Client: My starting design is an antibody Fv against an ESAT-6-like protein from Eubacteriales. How does it sit?

Target: MAGTIKITPEELRSAAGFLKDKLDAMTSEANQLKARIDTVTSNWEGAAQSAFVAEFTDKMWPVLSKNLPELITGIQGQLNATAKTMEDTDAAIASKIK

Starting design: VH: QVQLKQSGPGLVQPSQSLSITCTVSGFSLTVYSVHWVRQSPGKGLEWLGVIWTDGDTRYNTPFTSRLSINKDNSKSQVFFKMNSLQSNDTAIYYCARRLSDDDTVLGYWGQGTLVTVSA VL: DILLTQSPVILSVSPGERVSFSCRASQSIDKFLHWYQQRTNGSPRLLIKYASTLVDGIPSRFSGSGSGTDFTLSINSVESEDIADYYCQQTFVKPRTFGAGTKLELK

Backbone model:
């Protein structure tokens, strides 16, 4: 027999805050990776270097710097919006009970 | 209203430990991380570390061996402890919170705690 | 660690003058550069985030520009309440680092 799990607006906001903090940490690591790659490739010449730089710049970096952050920010927004809806619903019910 | 209030100043002798309590109001420690920054005459403003909503921490590398940040969510308190203080640890210590849900730049700061390490 | 170099160390101006603060990063930090004001005995106050975005509640006489390695904070008409130290900060990579500051004073 499984118990019913009930999530609260505060737990949703906590999950959103967690995602925001971890996204910030991930962004810093991605930026550090980019800086390191830029350093390594500045001392490297040839077709292999050009191909690696193109793959990183054209494919990996947009994912790390834009697409993934936008996705996670969207999820964060949905969690906060759901929490707000729950809070507003609770307040509306409470005001009618008086 | 978001506020971070820090425990008062300290006079610390060399090799002793520093403890500062940051008491927050207007927000929950389960939703917002708290950062620590110090300001010293020699090195200016330095980011020291963060305690995240789940209690996990990250420290600036020079401080990993002697810095400990903990919190009590129910009391809205963050506890900063740093061991083995020396004279160059004399600084104003701040706790701070990110500006908003959308920005992690530090927008709310405590009043600061002046810590003097005597000879 | 990313070094942020602020210049000049001290700016002396008369009220109403335009002033600019310079911050140069030791490597590209894109637009991850923020500006703080600190008055005597005060805590840092965030003015500009991400190089050019004015924080809510900050007077419109403040503005920021730049990207990459060179950044500028400007006050288009200095007021007496603007007398303070000004710091830049980067959040591009860990650890977050600050410049050494520029002091703004009245002539």
């Amino acid at each position: 027999m499984a118990g019913t799990i009930k999530i609260t607006p505060e737990e949703l906001r906590s999950a959103a805050g967690f995602l925001k903090d971890k996204l910030d940490a991930m962004t810093s690591e991605a930026n550090q990776l980019k800086a390191r790659i830029d350093t390594v490739t500045s001392n490297w010449e040839g077709a292999a270097q050009s191909a690696f730089v193109a793959e990183f710049t054209d494919k990996m970096w947009p994912v790390l710097s834009k697409n993934l952050p936008e996705l996670i920010t969207g999820i964060q927004g949905q969690l906060n919006a759901t929490a707000k809806t729950m809070e507003d619903t609770d307040a509306a019910i409470a005001s009618k009970i008086k | 209203q978001v506020q971070l209030k820090q425990s008062g100043p300290g006079l610390v002798q060399p090799s002793q430990s520093l403890s500062i309590t940051c008491t927050v109001s207007g927000f929950s420690l389960t939703v917002y991380s708290v950062h620590w920054v110090r300001q010293s005459p020699g090195k200016g403003l330095e980011w020291l570390g963060v305690i995240w909503t789940d209690g996990d921490t990250r420290y600036n590398t020079p401080f990993t061996s002697r810095l400990s940040i903990n919190k009590d969510n129910s009391k809205s308190q963050v506890f900063f402890k740093m061991n083995s203080l020396q004279s160059n640890d004399t600084a104003i210590y701040y706790c701070a919170r990110r500006l908003s849900d959308d920005d992690t730049v530090l927008g709310y700061w405590g009043q600061g705690t002046l810590v003097t390490v005597s000879a | 660690d990313i070094l942020l170099t602020q210049s000049p160390v001290i700016l002396s101006v008369s009220p109403g003058e335009r002033v600019s603060f310079s911050c140069r990063a030791s490597q590209s930090i894109d637009k991850f550069l923020h500006w703080y004001q600190q008055r005597t005995n005060g805590s840092p106050r965030l003015l500009i985030k991400y190089a050019s975005t004015l924080v809510d509640g900050i007077p419109s006489r403040f503005s920021g520009s730049g990207s990459g390695t060179d950044f500028t904070l400007s006050i288009n008409s200095v007021e007496s309440e603007d007398i303070a130290d000004y710091y830049c900060q980067q959040t591009f990579v860990k650890p977050r680092t600050f410049g050494a500051g520029t002091k703004l004073e009245l002539k």

Consultant: All the structures and binding outcomes here come from computational prediction, not measurement. Numbering is sequential along each chain, and binder residues carry VH or VL.

The Fv lies against a helical surface. VH loops cover target R13, S14, F18, K20, D21 and Q76, while VL loops meet T27, S28, N31 and Q32. Three salt bridges cross the interface: VH R58 to target E29, VH R98 to D21, and VL R96 to D24. This design is our initial parent, and any variant that beats the parent replaces it.

Client: What's the predicted effect of VL F92->N on binding?

Consultant: Strongly negative. In the parent, this CDR-L3 residue rests against target N31 and makes a backbone hydrogen bond to it. The variant has no reliable pose, which suggests that a small amide cannot replace the ring's broad surface.

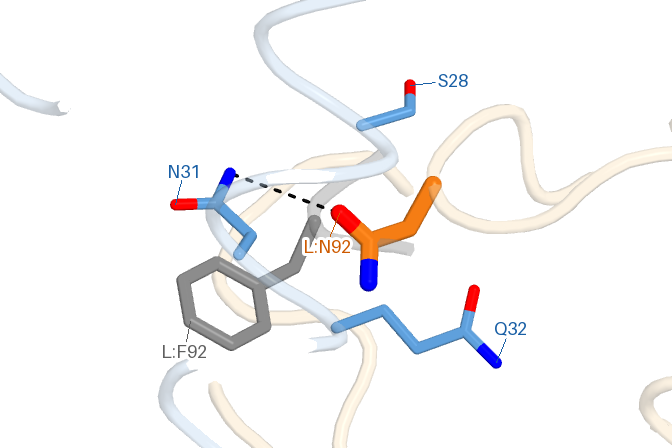
VL F92->N beside target S28, N31 and Q32, with the old side chain gray, the new one orange and target residues blue. Dashes in these pictures mark polar contacts in a single prediction; the text counts only contacts that most of the models share.

Client: What do VH V31->N, VH D103->H and VL R96->K together do to predicted affinity?

Consultant: They lower it sharply. In the parent, VH V31 lies against target R13, VH D103 grazes K20, and VL R96 pairs with D24. The variant cannot be placed with confidence, and no single change can be blamed.

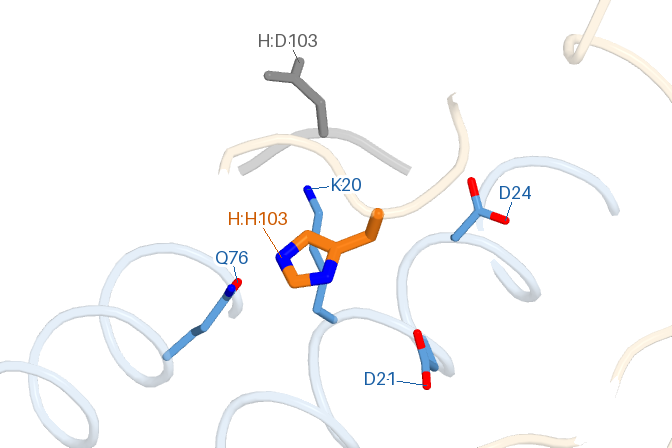
VH D103->H near target K20, D21, D24 and Q76, with the variant laid onto the parent's pose.

Client: Does VH V31->D reduce predicted binding?

Consultant: Yes, severely. An acid next to target R13 might seem a natural match, yet no dependable pose emerges. This CDR-H1 contact may rely on nonpolar packing, which a charged group serves poorly.

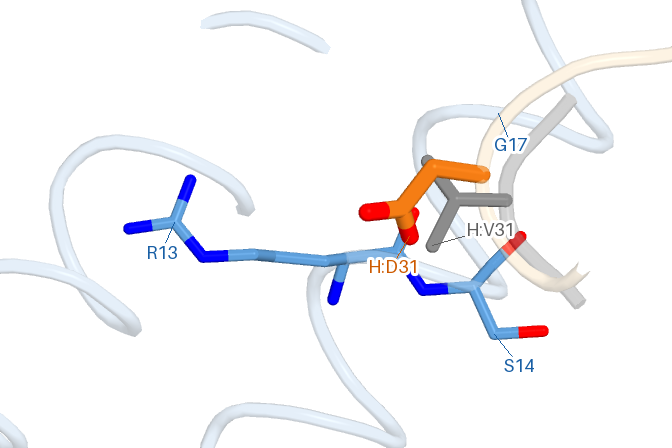
VH V31->D near target R13, S14 and G17.

Client: Is VL R96->Y bad news for predicted binding?

Consultant: No, it's good news, and this variant becomes the parent. The salt bridge to target D24 disappears, and the tyrosine finds no stable contact. VH S33 and VH R98 also lose their bonds to D21, while a backbone hydrogen bond to K20 passes from VH D102 to VH D103. These contacts don't explain the gain.

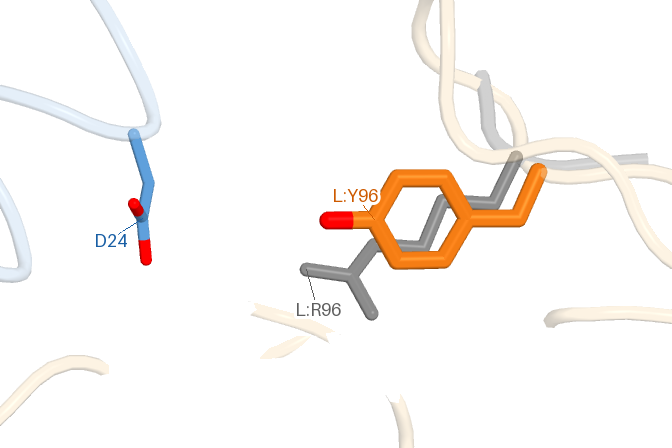
VL R96->Y beside target D24.

Client: Give a verdict on VH D102->T: tighter, looser or the same?

Consultant: Looser, as modelled. Both side chains only brush target K20. VH W52 gains contact with A25 and VH R98 regains its bridge to D21, but VH D103 loses its backbone bond to K20. The aspartate may help shape CDR-H3 or complement the lysine's charge.

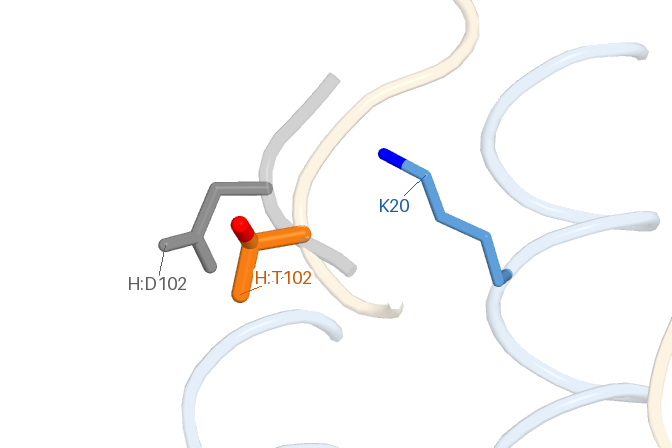
VH D102->T beside target K20.

Client: Categorise VH V31->I, VH D54->G and VH D101->R together: affinity-enhancing, reducing or neutral?

Consultant: Strongly affinity-reducing in the prediction. In the parent, VH V31 touches target R13, VH D54 lies against F18 and pairs with K22, and VH D101 hydrogen-bonds to Q76 and N80. The variant has no trustworthy pose. Removing two acids near target lysines could be costly, but the changes aren't separated.

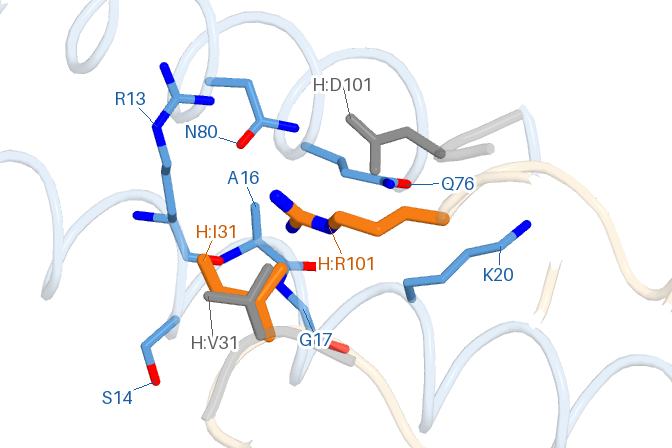
VH D101->R and VH V31->I near target R13, S14, A16, G17, K20, Q76 and N80, with the variant laid onto the parent's pose.

Client: What's the computed effect of VH R98->K?

Consultant: Very negative. The arginine lies along target K20, and with lysine the complex has no convincing arrangement. Since the charge is unchanged, shape probably matters: arginine ends in a broad, flat group that lysine lacks.

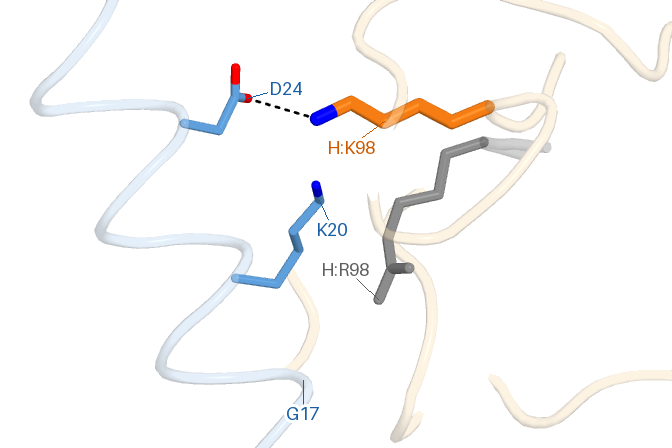
VH R98->K near target G17, K20 and D24.

Client: What do VH D102->T, VL Q27->H and VL F92->M do to expected affinity?

Consultant: They lower it greatly. VH T102 still skims target K20, VL H27 loses a faint touch on A35, and VL M92 keeps both kinds of contact with N31. Elsewhere, VH T104 stops packing against D24, while the A25 contact and D21 bridge seen with VH D102->T return. That change is unfavorable alone, but the contacts don't account for so large a drop.

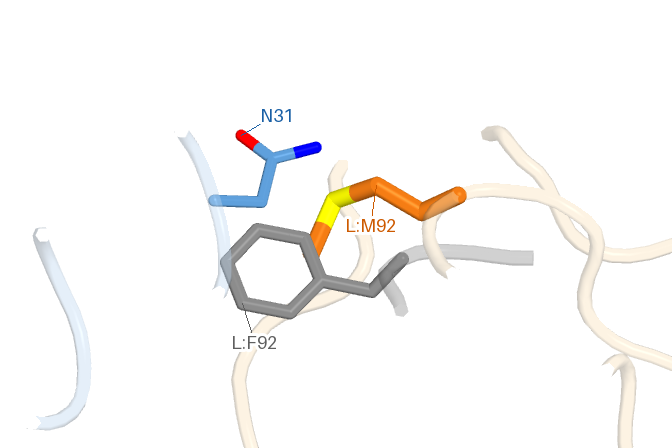
VL F92->M beside target N31.

Client: Does VH D101->S reduce modelled binding?

Consultant: Yes, it does. The aspartate has a backbone hydrogen bond to target Q76 and another hydrogen bond to N80, whereas serine only grazes K20 and Q76. The shorter, neutral side chain seems unable to hold this edge of the site, even though VH R98 recovers its bridge to D21.

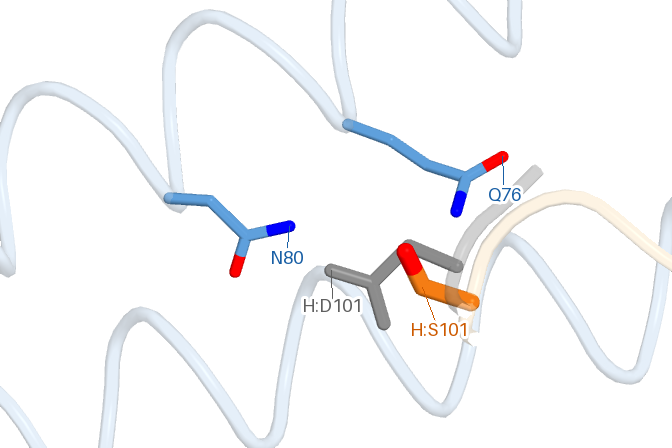
VH D101->S near target Q76 and N80.

Client: Is VL K94->Y bad news for expected binding?

Consultant: No, it's good news, and it carries forward into the parent. The lysine has a backbone hydrogen bond to target S28. Tyrosine keeps it, adds one to Q32 and packs against S28, so a ring plausibly covers this small residue better. VH T53 also gains contact with G17, while VH T104 loses its packing on D24.

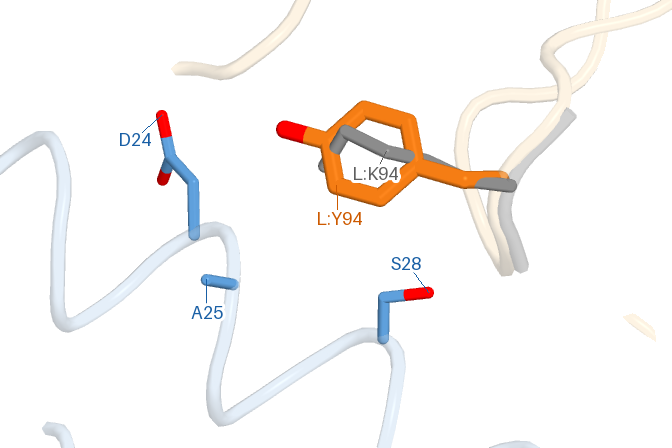
VL K94->Y near target D24, A25 and S28.

Client: What's the verdict on VH D103->M?

Consultant: Looser, by prediction. Methionine trades a backbone hydrogen bond to target K20 for packing against K20, L23 and D24. VL Y94 gains contact with D24, and VH T53 loses contact with D21. The added nonpolar surface apparently doesn't repay the lost bond and negative charge beside the lysine.

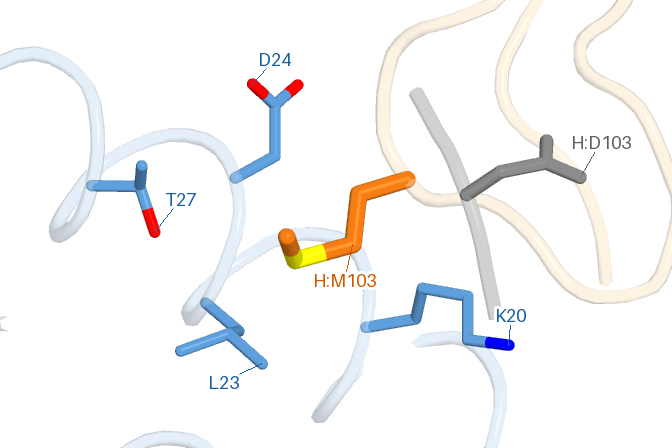
VH D103->M near target K20, L23, D24 and T27.

Client: How would you categorise VL Y94->F?

Consultant: Roughly affinity-neutral in the model, so the parent keeps tyrosine. Phenylalanine retains the packing and backbone bond at target S28 but loses the bond to Q32. This suggests that the ring matters more than the hydroxyl here.

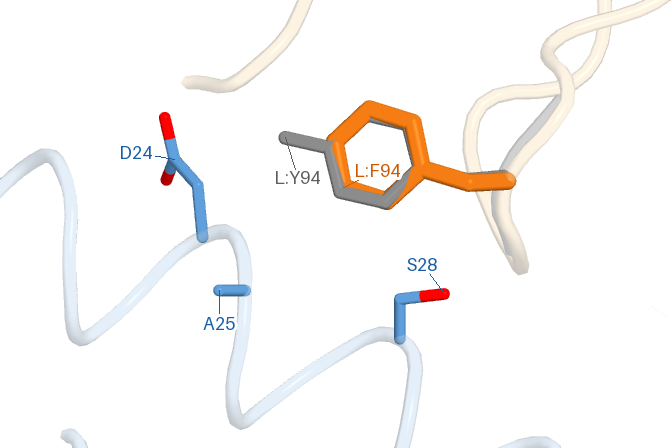
VL Y94->F near target D24, A25 and S28.

Client: What's the predicted effect of VH S33->R, VH D54->L and VL F92->Q together?

Consultant: Heavily negative. In the parent, VH S33 just reaches target D21, VH D54 rests on F18, and VL F92 holds N31. No credible pose remains. Losing the ring fits the VL F92->N result, though either VH change could contribute.

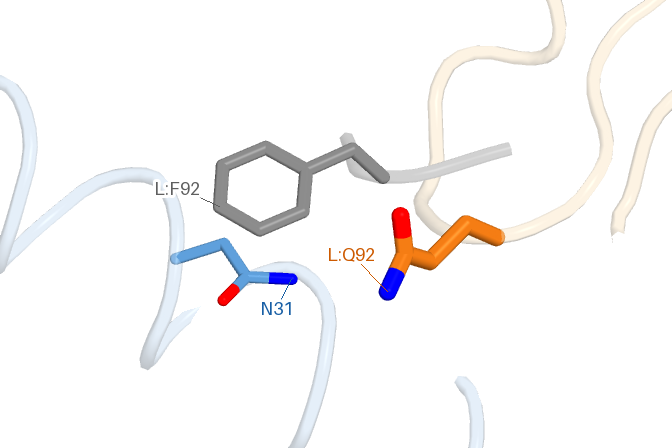
VL F92->Q beside target N31.

Client: What does VH S28->P do to computed affinity?

Consultant: Nothing meaningful, and the parent stands. The serine makes only glancing contact with target E10, and proline makes no lasting contact. This part of CDR-H1 appears peripheral.

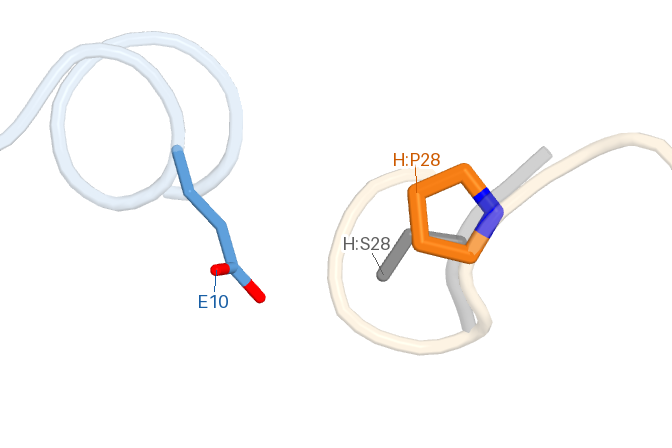
VH S28->P near target E10.

Client: Do VH R98->Y, VH T104->N and VL Y96->R together reduce predicted binding?

Consultant: No, they increase it, and all three enter the parent. VH R98 puts a positive charge close to target K20. Tyrosine removes that charge, keeps the packing, and both packs against D24 and hydrogen-bonds to it. VH N104 turns light touches into a hydrogen bond to K20 and packing on D24.

VL R96, the starting residue, restores its salt bridge to D24, and VL Y94 now bonds to and packs against D24 too. VH D101 loses its backbone bond to Q76. Better pairing around K20 and D24 is a plausible explanation, but no one change can take the credit.

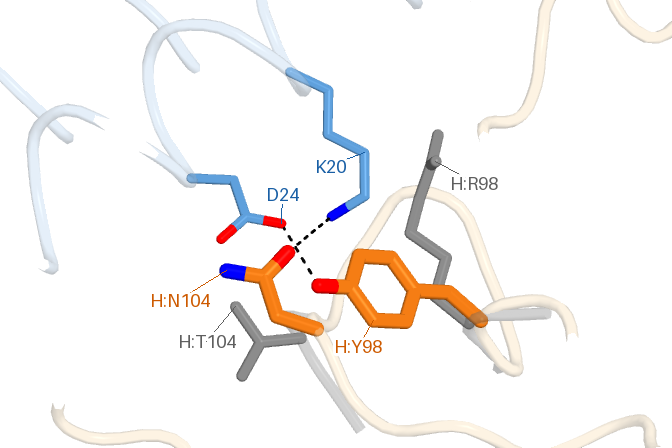
VH R98->Y and VH T104->N beside target K20 and D24.

Client: Are VH W52->N, VH Y98->Q and VL Q27->F bad news for modelled binding?

Consultant: Yes, they're bad news. VH N52 keeps contact with target D21 and VH Q98 with K20, but both lose D24. VL F27 goes from glutamine's faint touch to packing on A35 and D38, and VH N104 adds a hydrogen bond to D24. Those gains may not offset losing two central rings, though the individual effects are unresolved.

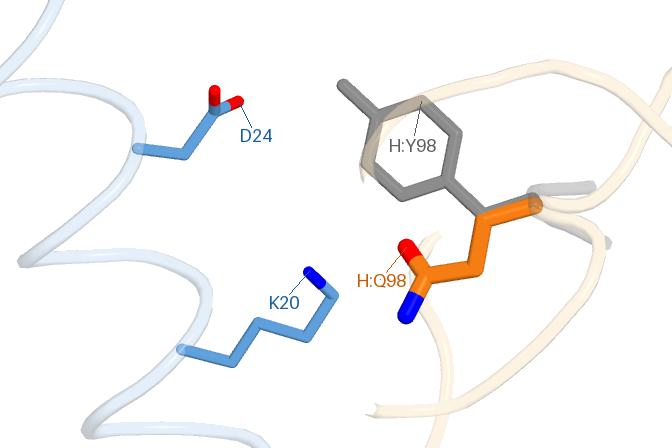
VH Y98->Q beside target K20 and D24.

Client: Which design is best overall?

Consultant: The current parent, which differs from the start by VH R98->Y, VH T104->N and VL K94->Y, with VL R96 restored. It is predicted to bind far better than the starting design, with a confidently modelled interface.

Final design: VH: QVQLKQSGPGLVQPSQSLSITCTVSGFSLTVYSVHWVRQSPGKGLEWLGVIWTDGDTRYNTPFTSRLSINKDNSKSQVFFKMNSLQSNDTAIYYCARYLSDDDNVLGYWGQGTLVTVSA VL: DILLTQSPVILSVSPGERVSFSCRASQSIDKFLHWYQQRTNGSPRLLIKYASTLVDGIPSRFSGSGSGTDFTLSINSVESEDIADYYCQQTFVYPRTFGAGTKLELK

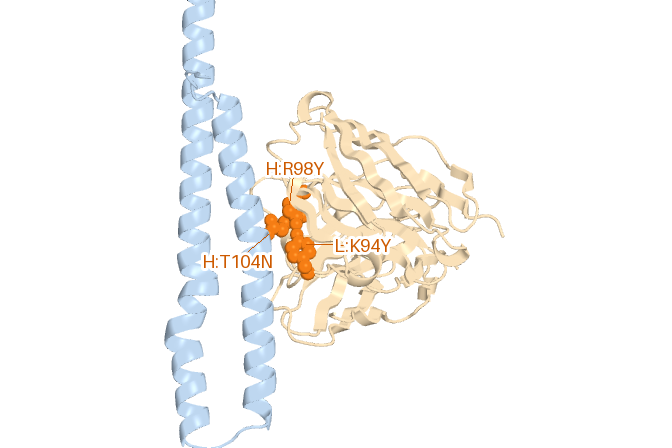
The whole final complex, with the target pale blue, the binder pale orange and side chains that differ from the start as orange spheres.

Client: So what does this target want from a binder?

Consultant: The predictions favor surrounding target K20 and D24 with rings and polar partners: VH W52, VH Y98, VH N104 and VL R96, supported as a group rather than individually. They favor aromatics at VL 94, over S28, and VL 92, against N31. Aspartates are preferred at VH 101, 102 and 103, near K20 and N80, and valine at VH 31 against R13. The best design also has VH T30 bonded to S14, VH T53 to D21, VH D54 against F18 and VH R58 paired with E29.

They disfavor a small amide at VL 92, an acid at VH 31, lysine at VH 98 and neutralizing those CDR-H3 aspartates. Avoid judging by added contacts alone, since an extra salt bridge or more packing can accompany weaker predicted binding.